Designing a nanobody against a Methylobacteriaceae response regulatory domain protein

The target, a response regulatory domain-containing protein from Methylobacteriaceae: MPRRQILVVEDNYLLLEMLTALCQRNGIAVVSVSSGEAAVAAIRQAGTAAGGAFALLLTDINLPGLIDGWSVAQAFRTLNPDRPVIYASTSGCNDRRAVPDSVFLAKPFRIQDVVDLATSMMRDPEADPPVLRAAI

The starting nanobody: QVQLVETGGGLVQPGGSLKLSCAASGSVSSIYAMGWYRQAPGKQRELVATMTRRGSTYSEDSVKGRFTISRDNAKNTVYLQMNSLKPEDTAVYYCNAVLAYSPNGMYWGQGTQVTVSS

Backbone model:
């Protein structure tokens, strides 16, 4: 089976490295970036390649520069409308700005809980059609 | 806010079967996914199987082909059918729910003991 990859956006260098390392140890391919600008660039590059789209976005809400995690998630969903989004936040839920069917994970968290949450939200690409094919 | 109640654990011989149930109540319309974790003595809790609201499933490699997750939408209940049980499946099994739009995205049941032993 082709390995699916996730996009992780976190500006805290140590947390990003720990998340990346644990994902890799658990067999999850990961692209790690530390800014909203880098995240949008990665999303655009992957979204134009056949079979290269990210299976899940994990983003901190507060990011350096002009592009925050809310905007990263909107960009992600424009190119990946049915893929899961996790927001990592110290301040909890903000339901007005959250993309539909997104999940919040409050800091501080166990790093393994992030990996397990991402796994439980990801779809097997061979098992499920896109949202456009299924209605619930 | 959801409440999760597990049933169905017990003692079973190797090769036997059990079916776990987890009923959800409360803010059930926000549930993105439900599933099962387990924790053996002295080990960290590990993901076993999950099912999303839209029906996508995941199972850990060590249980594929032996464990099947299913649901009854009318009862907001998920099940874990466990077949060909082995002593290494001995653990406390916890129901988990993932909620959209909640300040805490993961909710847990109290756990039910599964013991596989002669």
């Amino acid at each position: 089976m082709p390995r699916r990859q996730i996009l992780v956006v976190e500006d805290n260098y140590l947390l990003l490295e720990m998340l990346t390392a644990l994902c890799q140890r658990n067999g999850i391919a990961v692209v790690s970036v530390s800014s909203g600008e880098a995240a949008v660039a990665a999303i655009r590059q992957a979204g134009t390649a056949a079979g290269g789209a990210f299976a899940l976005l994990l983003t901190d809400i507060n990011l350096p520069g002009l592009i925050d995690g809310w905007s990263v998630a909107q960009a992600f969903r424009t190119l990946n409308p049915d893929r899961p989004v996790i927001y990592a936040s110290t301040s909890g839920c903000n339901d007005r700005r959250a993309v539909p069917d997104s999940v919040f994970l409050a800091k501080p968290f166990r790093i393994q809980d992030v990996v397990d949450l991402a796994t439980s939200m990801m779809r097997d690409p061979e098992a499920d059609p896109p949202v456009l094919r299924a209605a619930i | 806010q959801v409440q999760l109640v597990e049933t169905g654990g017990g003692l079973v011989q190797p090769g036997g079967s059990l079916k776990l149930s987890c009923a959800a109540s409360g803010s059930v319309s926000s549930i993105y996914a439900m599933g099962w974790y387990r924790q053996a003595p002295g080990k960290q809790r590990e993901l076993v199987a999950t099912m999303t609201r839209r029906g996508s499933t995941y199972s850990e490699d060590s249980v594929k082909g032996r464990f099947t997750i299913s649901r009854d939408n009318a009862k907001n209940t998920v099940y874990l059918q466990m077949n060909s049980l082995k002593p290494e499946d001995t653990a406390v099994y916890y129901c988990n729910a993932v909620l959209a739009y909640s300040p805490n995205g993961m909710y847990w049941g109290q756990g039910t003991q599964v013991t596989v032993s002669s």

The site spans a target strand from Val103 to Ala106, the loop leading into it, and a helix running from Gln112 to Arg123 with the acidic stretch beyond. At the start, the nanobody's third binding loop, CDR3, lies along the strand, while CDR1, CDR2 and part of the framework meet the helix and the nearby loop. Residues are numbered sequentially along each chain, not by an antibody scheme. All structures and binding outcomes here are computational predictions, and none has been measured.

1. What does leucine in place of Ala33, in the binder's CDR1, do? The modelled interaction gets stronger. Alanine only grazes the target's Ser120, whereas leucine reaches lightly to Leu117 and Met121 as well, so it probably fills spare room beside a partly nonpolar patch of the helix. Elsewhere, binder Thr50 and Ser56 gain hydrogen bonds to target Ser120 and Asp124, though Leu47 and Met106 each give up a contact. This design becomes the running best.

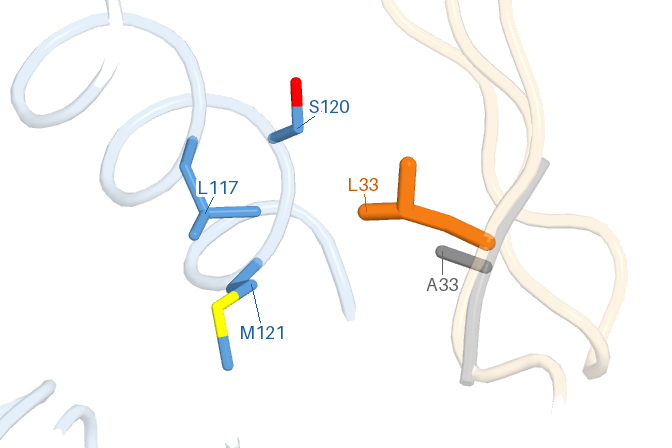
Leucine in place of Ala33 near target Leu117, Ser120 and Met121, with the old side chain gray, the new one orange and the target's residues blue. Each close-up shows one of several predicted models, with close polar atoms joined by dashes; a bond that most other predictions lack is treated as absent in the text.

2. How does the binder fare with threonine in place of Ser56 in CDR2 and alanine in place of Gly105 in CDR3? It is predicted to bind worse. Ser56 hydrogen-bonds to target Asp124, but threonine finds no steady partner. Gly105 makes a backbone hydrogen bond with target Phe104, which alanine trades for contact with Leu117. The pose shifts, and binder Thr50 loses its bond to Ser120. The missing hydrogen bonds may account for the decline, but the two substitutions cannot be judged separately. Neither is kept.

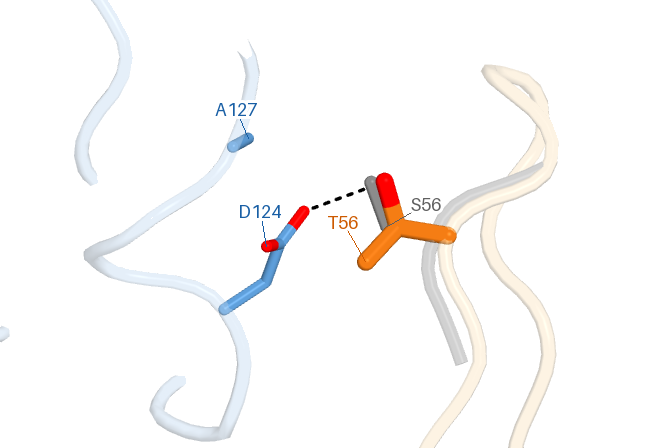
Threonine in place of Ser56, with target Asp124 and Ala127 drawn and the old binder laid onto the new pose.

3. What comes of leucine in place of Thr50 and isoleucine in place of Arg54, both in CDR2? The pair outperforms the running best in silico. Leucine gives up threonine's hydrogen bond to target Ser120 but rests against both Ser120 and Arg123. Arg54 has no stable contact, whereas isoleucine lies against target Glu126. Long charged side chains have nonpolar stems, which may be what these two hydrophobic residues exploit. The pose moves, settling binder Leu33 against Ser120, Met121 and Asp124, while Ser56 loses its bond to Asp124. Both substitutions are carried forward, with the credit shared.

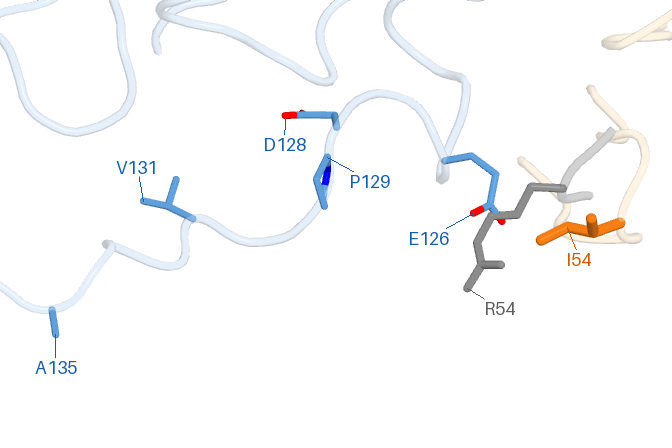
Isoleucine in place of Arg54, with target Glu126, Asp128, Pro129, Val131 and Ala135.

4. Does anything change with valine in place of Ile54 in CDR2 and isoleucine in place of Leu99 in CDR3? Predicted binding stays about level. Valine meets target Glu126 as isoleucine does, and position 99 only brushes target Val103 with either side chain. Binder Thr52 loses its contact with Glu126, at little apparent cost. These conservative swaps seem to preserve what matters, and the running best stands.

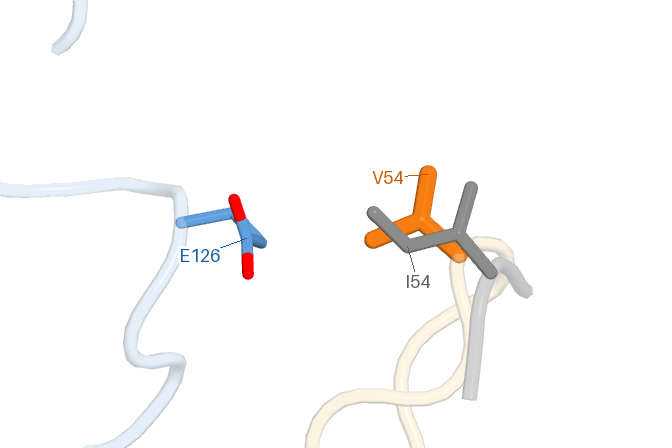
Valine in place of Ile54, beside target Glu126.

5. What is the effect of leucine in place of Gly105 in CDR3? By the model, this variant is far less likely to bind. Glycine's backbone hydrogen-bonds to target Phe104, and with leucine no reliable pose emerges. Where a loop lies this close to a strand, there is probably little room for a side chain. That reading also fits trial 2, where alanine at this position accompanies the loss of the same bond. Gly105 stays.

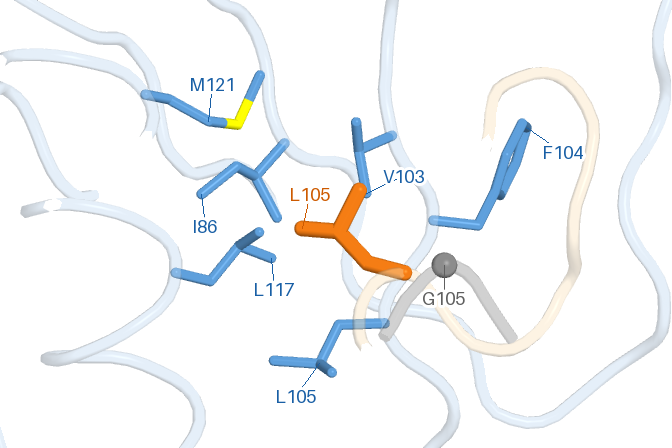
Leucine in place of Gly105, with the variant laid onto the earlier design's pose near target Val103, Phe104, Leu105, Leu117 and Met121.

6. How does phenylalanine in place of Tyr32, in CDR1, turn out? The modelled interaction gets much weaker. Tyrosine sits against target Val103, while phenylalanine touches Asp101 instead. Next door, binder Leu33 loses Met121 and Asp124, and Thr52 comes away from Glu126. Only a hydroxyl has been removed, and it may help position the ring and its neighbours, but the contacts do not fully explain so large a drop. The running best keeps its tyrosine.

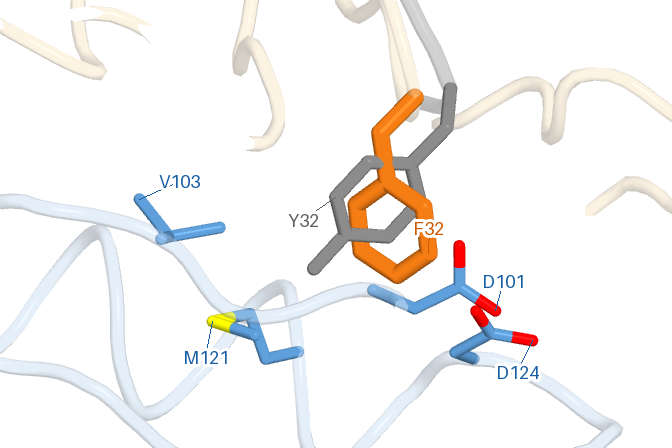
Phenylalanine in place of Tyr32, with target Asp101, Val103, Met121 and Asp124.

7. What follows from serine in place of Thr52 in CDR2 and threonine in place of Val98 in CDR3? The variant performs much like the running best in silico. Thr52 leans on target Glu126, whereas serine only skims it and Asp124. Threonine at 98 keeps valine's contacts with target Val103 and Leu117, plausibly because the two have nearly the same branched shape. Binder Tyr58 and Tyr101 each gain a contact, and Pro103 loses one with target Cys93. Neither substitution is adopted.

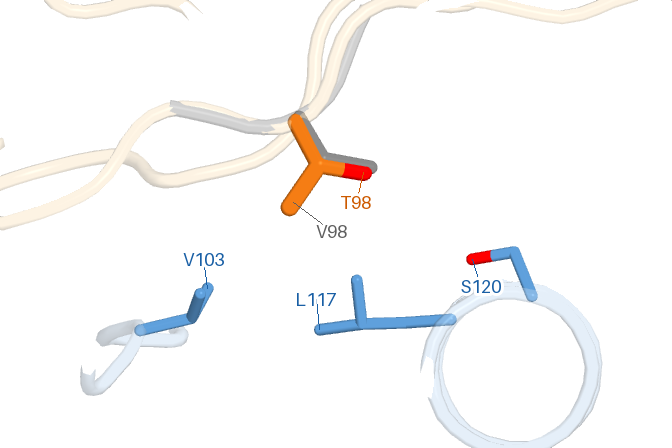
Threonine in place of Val98, with target Val103, Leu117 and Ser120.

8. Where do isoleucine in place of Tyr58 in CDR2 and isoleucine in place of Asn104 in CDR3 leave the design? It is predicted to bind far worse. Tyr58 both lies against target Arg123 and hydrogen-bonds to it, while Asn104 has only a glancing contact with target Phe104. The variant cannot be placed on the target with confidence. Isoleucine offers arginine neither a flat ring nor a hydroxyl, which is one possible cause, but the change at 104 could matter as much. Both are dropped.

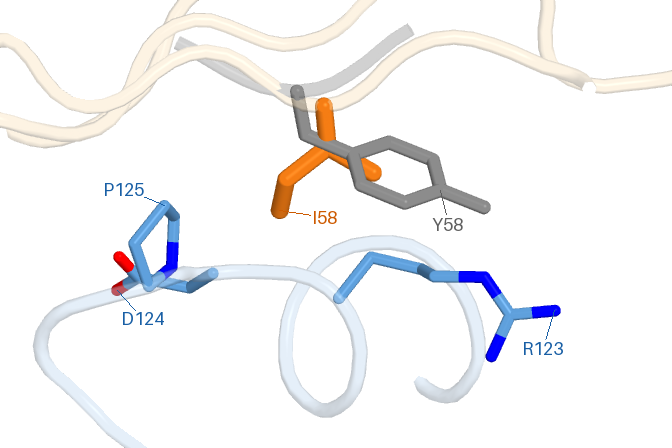
Isoleucine in place of Tyr58, with the variant laid onto the earlier design's pose beside target Arg123, Asp124 and Pro125.

9. What about glutamine in place of Tyr32 in CDR1, together with leucine in place of Asn104 in CDR3? The combination is expected to hurt badly. No dependable pose remains to show what replaces tyrosine's contact with target Val103 or asparagine's light touch on Phe104. Trial 6 suggests that position 32 is sensitive by itself. However, both trials that put a hydrophobic residue at 104 also lose the pose, so the cause stays open. The running best is unchanged.

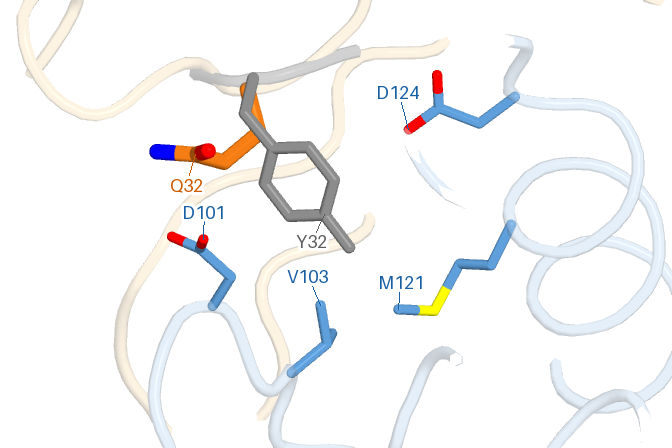
Glutamine in place of Tyr32, with the variant laid onto the earlier design's pose near target Asp101, Val103, Met121 and Asp124.

10. How does the model treat serine in place of Leu50 in CDR2 with isoleucine in place of Val98 in CDR3? It finds binding far less likely. Leu50 covers target Ser120 and Arg123, and Val98 nestles against Val103 and Leu117, but the variant's placement is too uncertain to read new contacts from. Serine may leave a gap over the helix, isoleucine may crowd a close fit, or both. Neither goes forward.

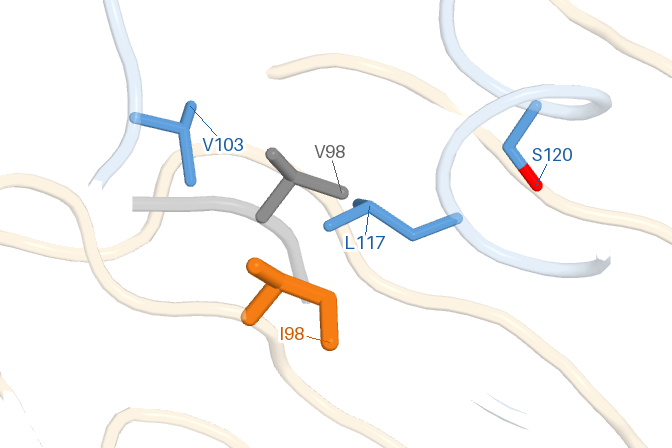
Isoleucine in place of Val98, with target Val103, Leu117 and Ser120.

11. What happens with aspartate in place of Leu50 and phenylalanine in place of Tyr58, both in CDR2? The design underperforms in silico. Aspartate exchanges leucine's packing for a hydrogen bond to target Ser120 and a salt bridge with Arg123. Phenylalanine still lies against Arg123 but lacks tyrosine's hydrogen bond. As the pose shifts, CDR3 gains contacts along the target strand, but binder Leu33 leaves Met121 and Asp124, and Tyr37 loses its bond to the backbone of Asp116. Charged groups are costly to strip of water, so the salt bridge may not repay these losses. The pair is set aside.

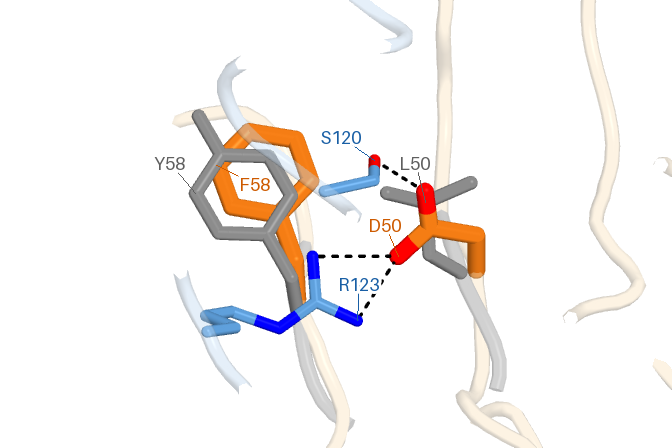
Aspartate in place of Leu50 and phenylalanine in place of Tyr58, with target Ser120 and Arg123 drawn and the old binder laid onto the new pose.

12. What does methionine in place of Val98, in CDR3, bring? Predicted binding is much worse. Valine fits against target Val103 and Leu117, while methionine yields no trustworthy pose. Methionine is also nonpolar, so its length is the likelier problem. A tight space would fit the other trials here too: valine-sized threonine appears in a variant that holds level, and larger isoleucine in one that loses its pose. Val98 is retained.

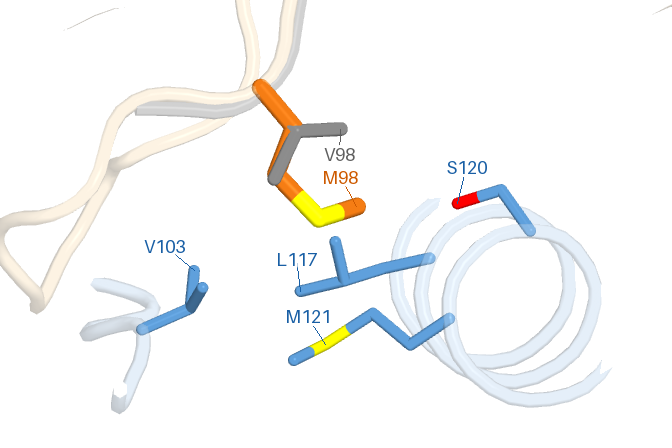
Methionine in place of Val98, with the variant laid onto the earlier design's pose near target Val103, Leu117, Ser120 and Met121.

13. How do serine in place of Leu50 and methionine in place of Ile54 work out in CDR2? The modelled interaction weakens sharply. Serine hydrogen-bonds to target Ser120 but gives up leucine's contact with Arg123, and methionine does not hold isoleucine's place against Glu126. The binder moves, and its framework residues Tyr37 and Arg45 lose a hydrogen bond and a salt bridge to target Asp116. Every variant that replaces Leu50 with a polar residue has done worse, suggesting that nonpolar bulk matters there, although each carries a second substitution. The running best remains.

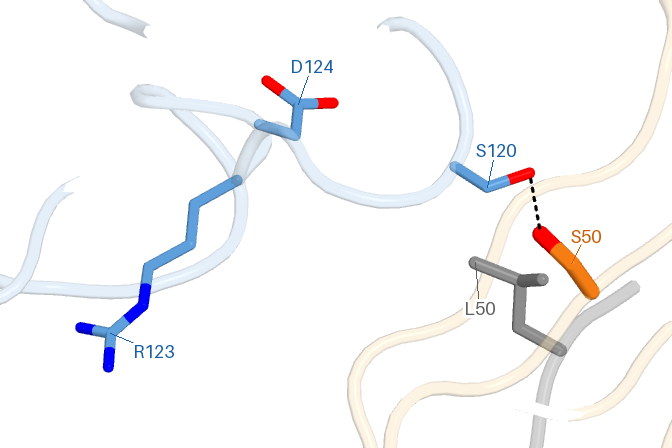
Serine in place of Leu50, with target Ser120, Arg123 and Asp124.

14. What results from phenylalanine in place of Ala100 and aspartate in place of Tyr101, both in CDR3? Together they are expected to help. Alanine touches only the target's Asp101, while phenylalanine spreads across Asp101, Ser102 and Val103. Binder Tyr101 contacts target Ala98 and Pro100 and hydrogen-bonds to the backbone of target Asp101. The new aspartate loses that packing but bonds to the backbones of both target Asp101 and Ser102, including a backbone-to-backbone link with Ser102. Binder Tyr32 also gains contact with target Asp124. Broader packing and extra hydrogen bonds presumably outweigh having two aspartates close together, though the share of each substitution is unknown. Both enter the running best.

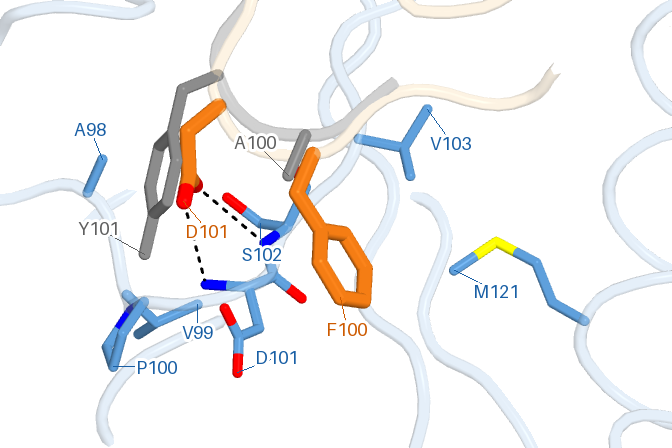
Aspartate in place of Tyr101 and phenylalanine in place of Ala100, with the target stretch from Ala98 to Val103 and target Met121.

15. How does the design respond to arginine in place of Tyr32 in CDR1 and tyrosine in place of Ser56 in CDR2? It underperforms by a wide margin in silico. In the running best, Tyr32 rests on target Met121 and Asp124 and hydrogen-bonds to the latter, while Ser56 touches Pro125 and hydrogen-bonds to Glu126. The variant has no convincing pose. Arginine might seem suited to such acidic surroundings, but it may not reproduce the fit of tyrosine's ring, and a bulky residue at 56 may be hard to accommodate. Neither is kept.

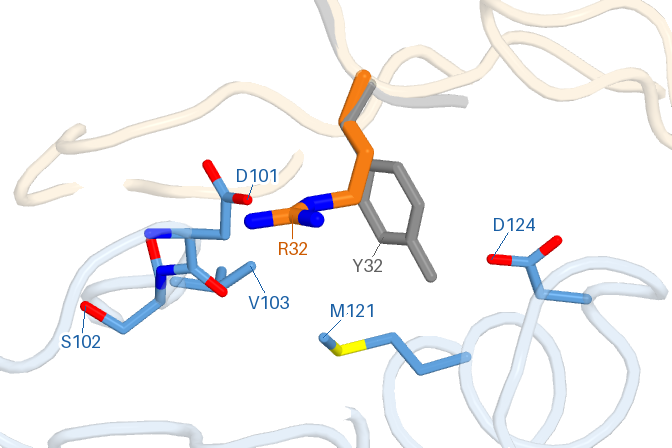
Arginine in place of Tyr32, with the variant laid onto the earlier design's pose near target Asp101, Ser102, Val103, Met121 and Asp124.

The best design overall is the one from trial 14, carrying Leu33, Leu50, Ile54, Phe100 and Asp101. It is predicted to bind far better than the starting nanobody, and its interface is modelled with confidence.

Its sequence: QVQLVETGGGLVQPGGSLKLSCAASGSVSSIYLMGWYRQAPGKQRELVALMTRIGSTYSEDSVKGRFTISRDNAKNTVYLQMNSLKPEDTAVYYCNAVLFDSPNGMYWGQGTQVTVSS

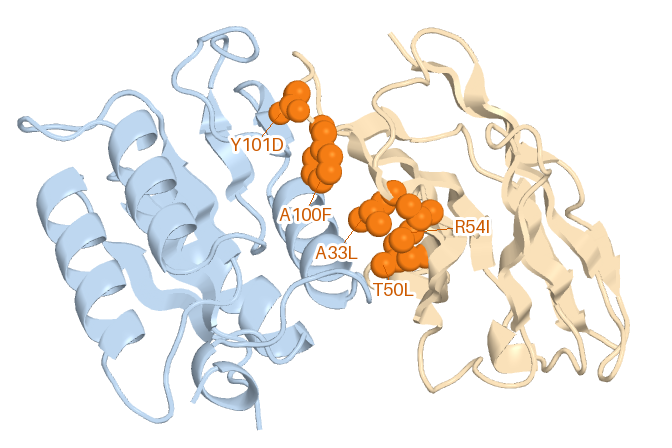
The whole final complex, with the target pale blue, the binder pale orange and the side chains that differ from the start shown as orange spheres.

So what does this target want from a binder? Along its helix and the stretch beyond, the predictions favor medium-sized nonpolar side chains: leucine at binder position 33 against Ser120, Met121 and Asp124, leucine at 50 against Ser120 and Arg123, and isoleucine or valine at 54 against Glu126. Around these, they favor keeping residues that both pack and hydrogen-bond, with Tyr32 at target Asp124, Ser56 at Pro125 and Glu126, and Tyr58 at Arg123. The binder's framework Tyr37, Arg45 and Trp108 supply polar partners for target Asp113 and Asp116, though no trial varies them.

Along the target's strand and the loop before it, the predictions favor a close-fitting CDR3. That means a valine-sized residue at 98 against Val103 and Leu117, phenylalanine at 100 paired with aspartate at 101, and glycine at 105 for the backbone bond to Phe104. The clearest things to avoid, each predicted to weaken binding greatly on its own, are leucine at 105, methionine at 98 and even the modest change to phenylalanine at 32. Polar residues at 50, hydrophobic ones at 104, larger ones at 56 and replacements for Tyr58 also look unfavorable in the model, though that evidence comes only from paired substitutions.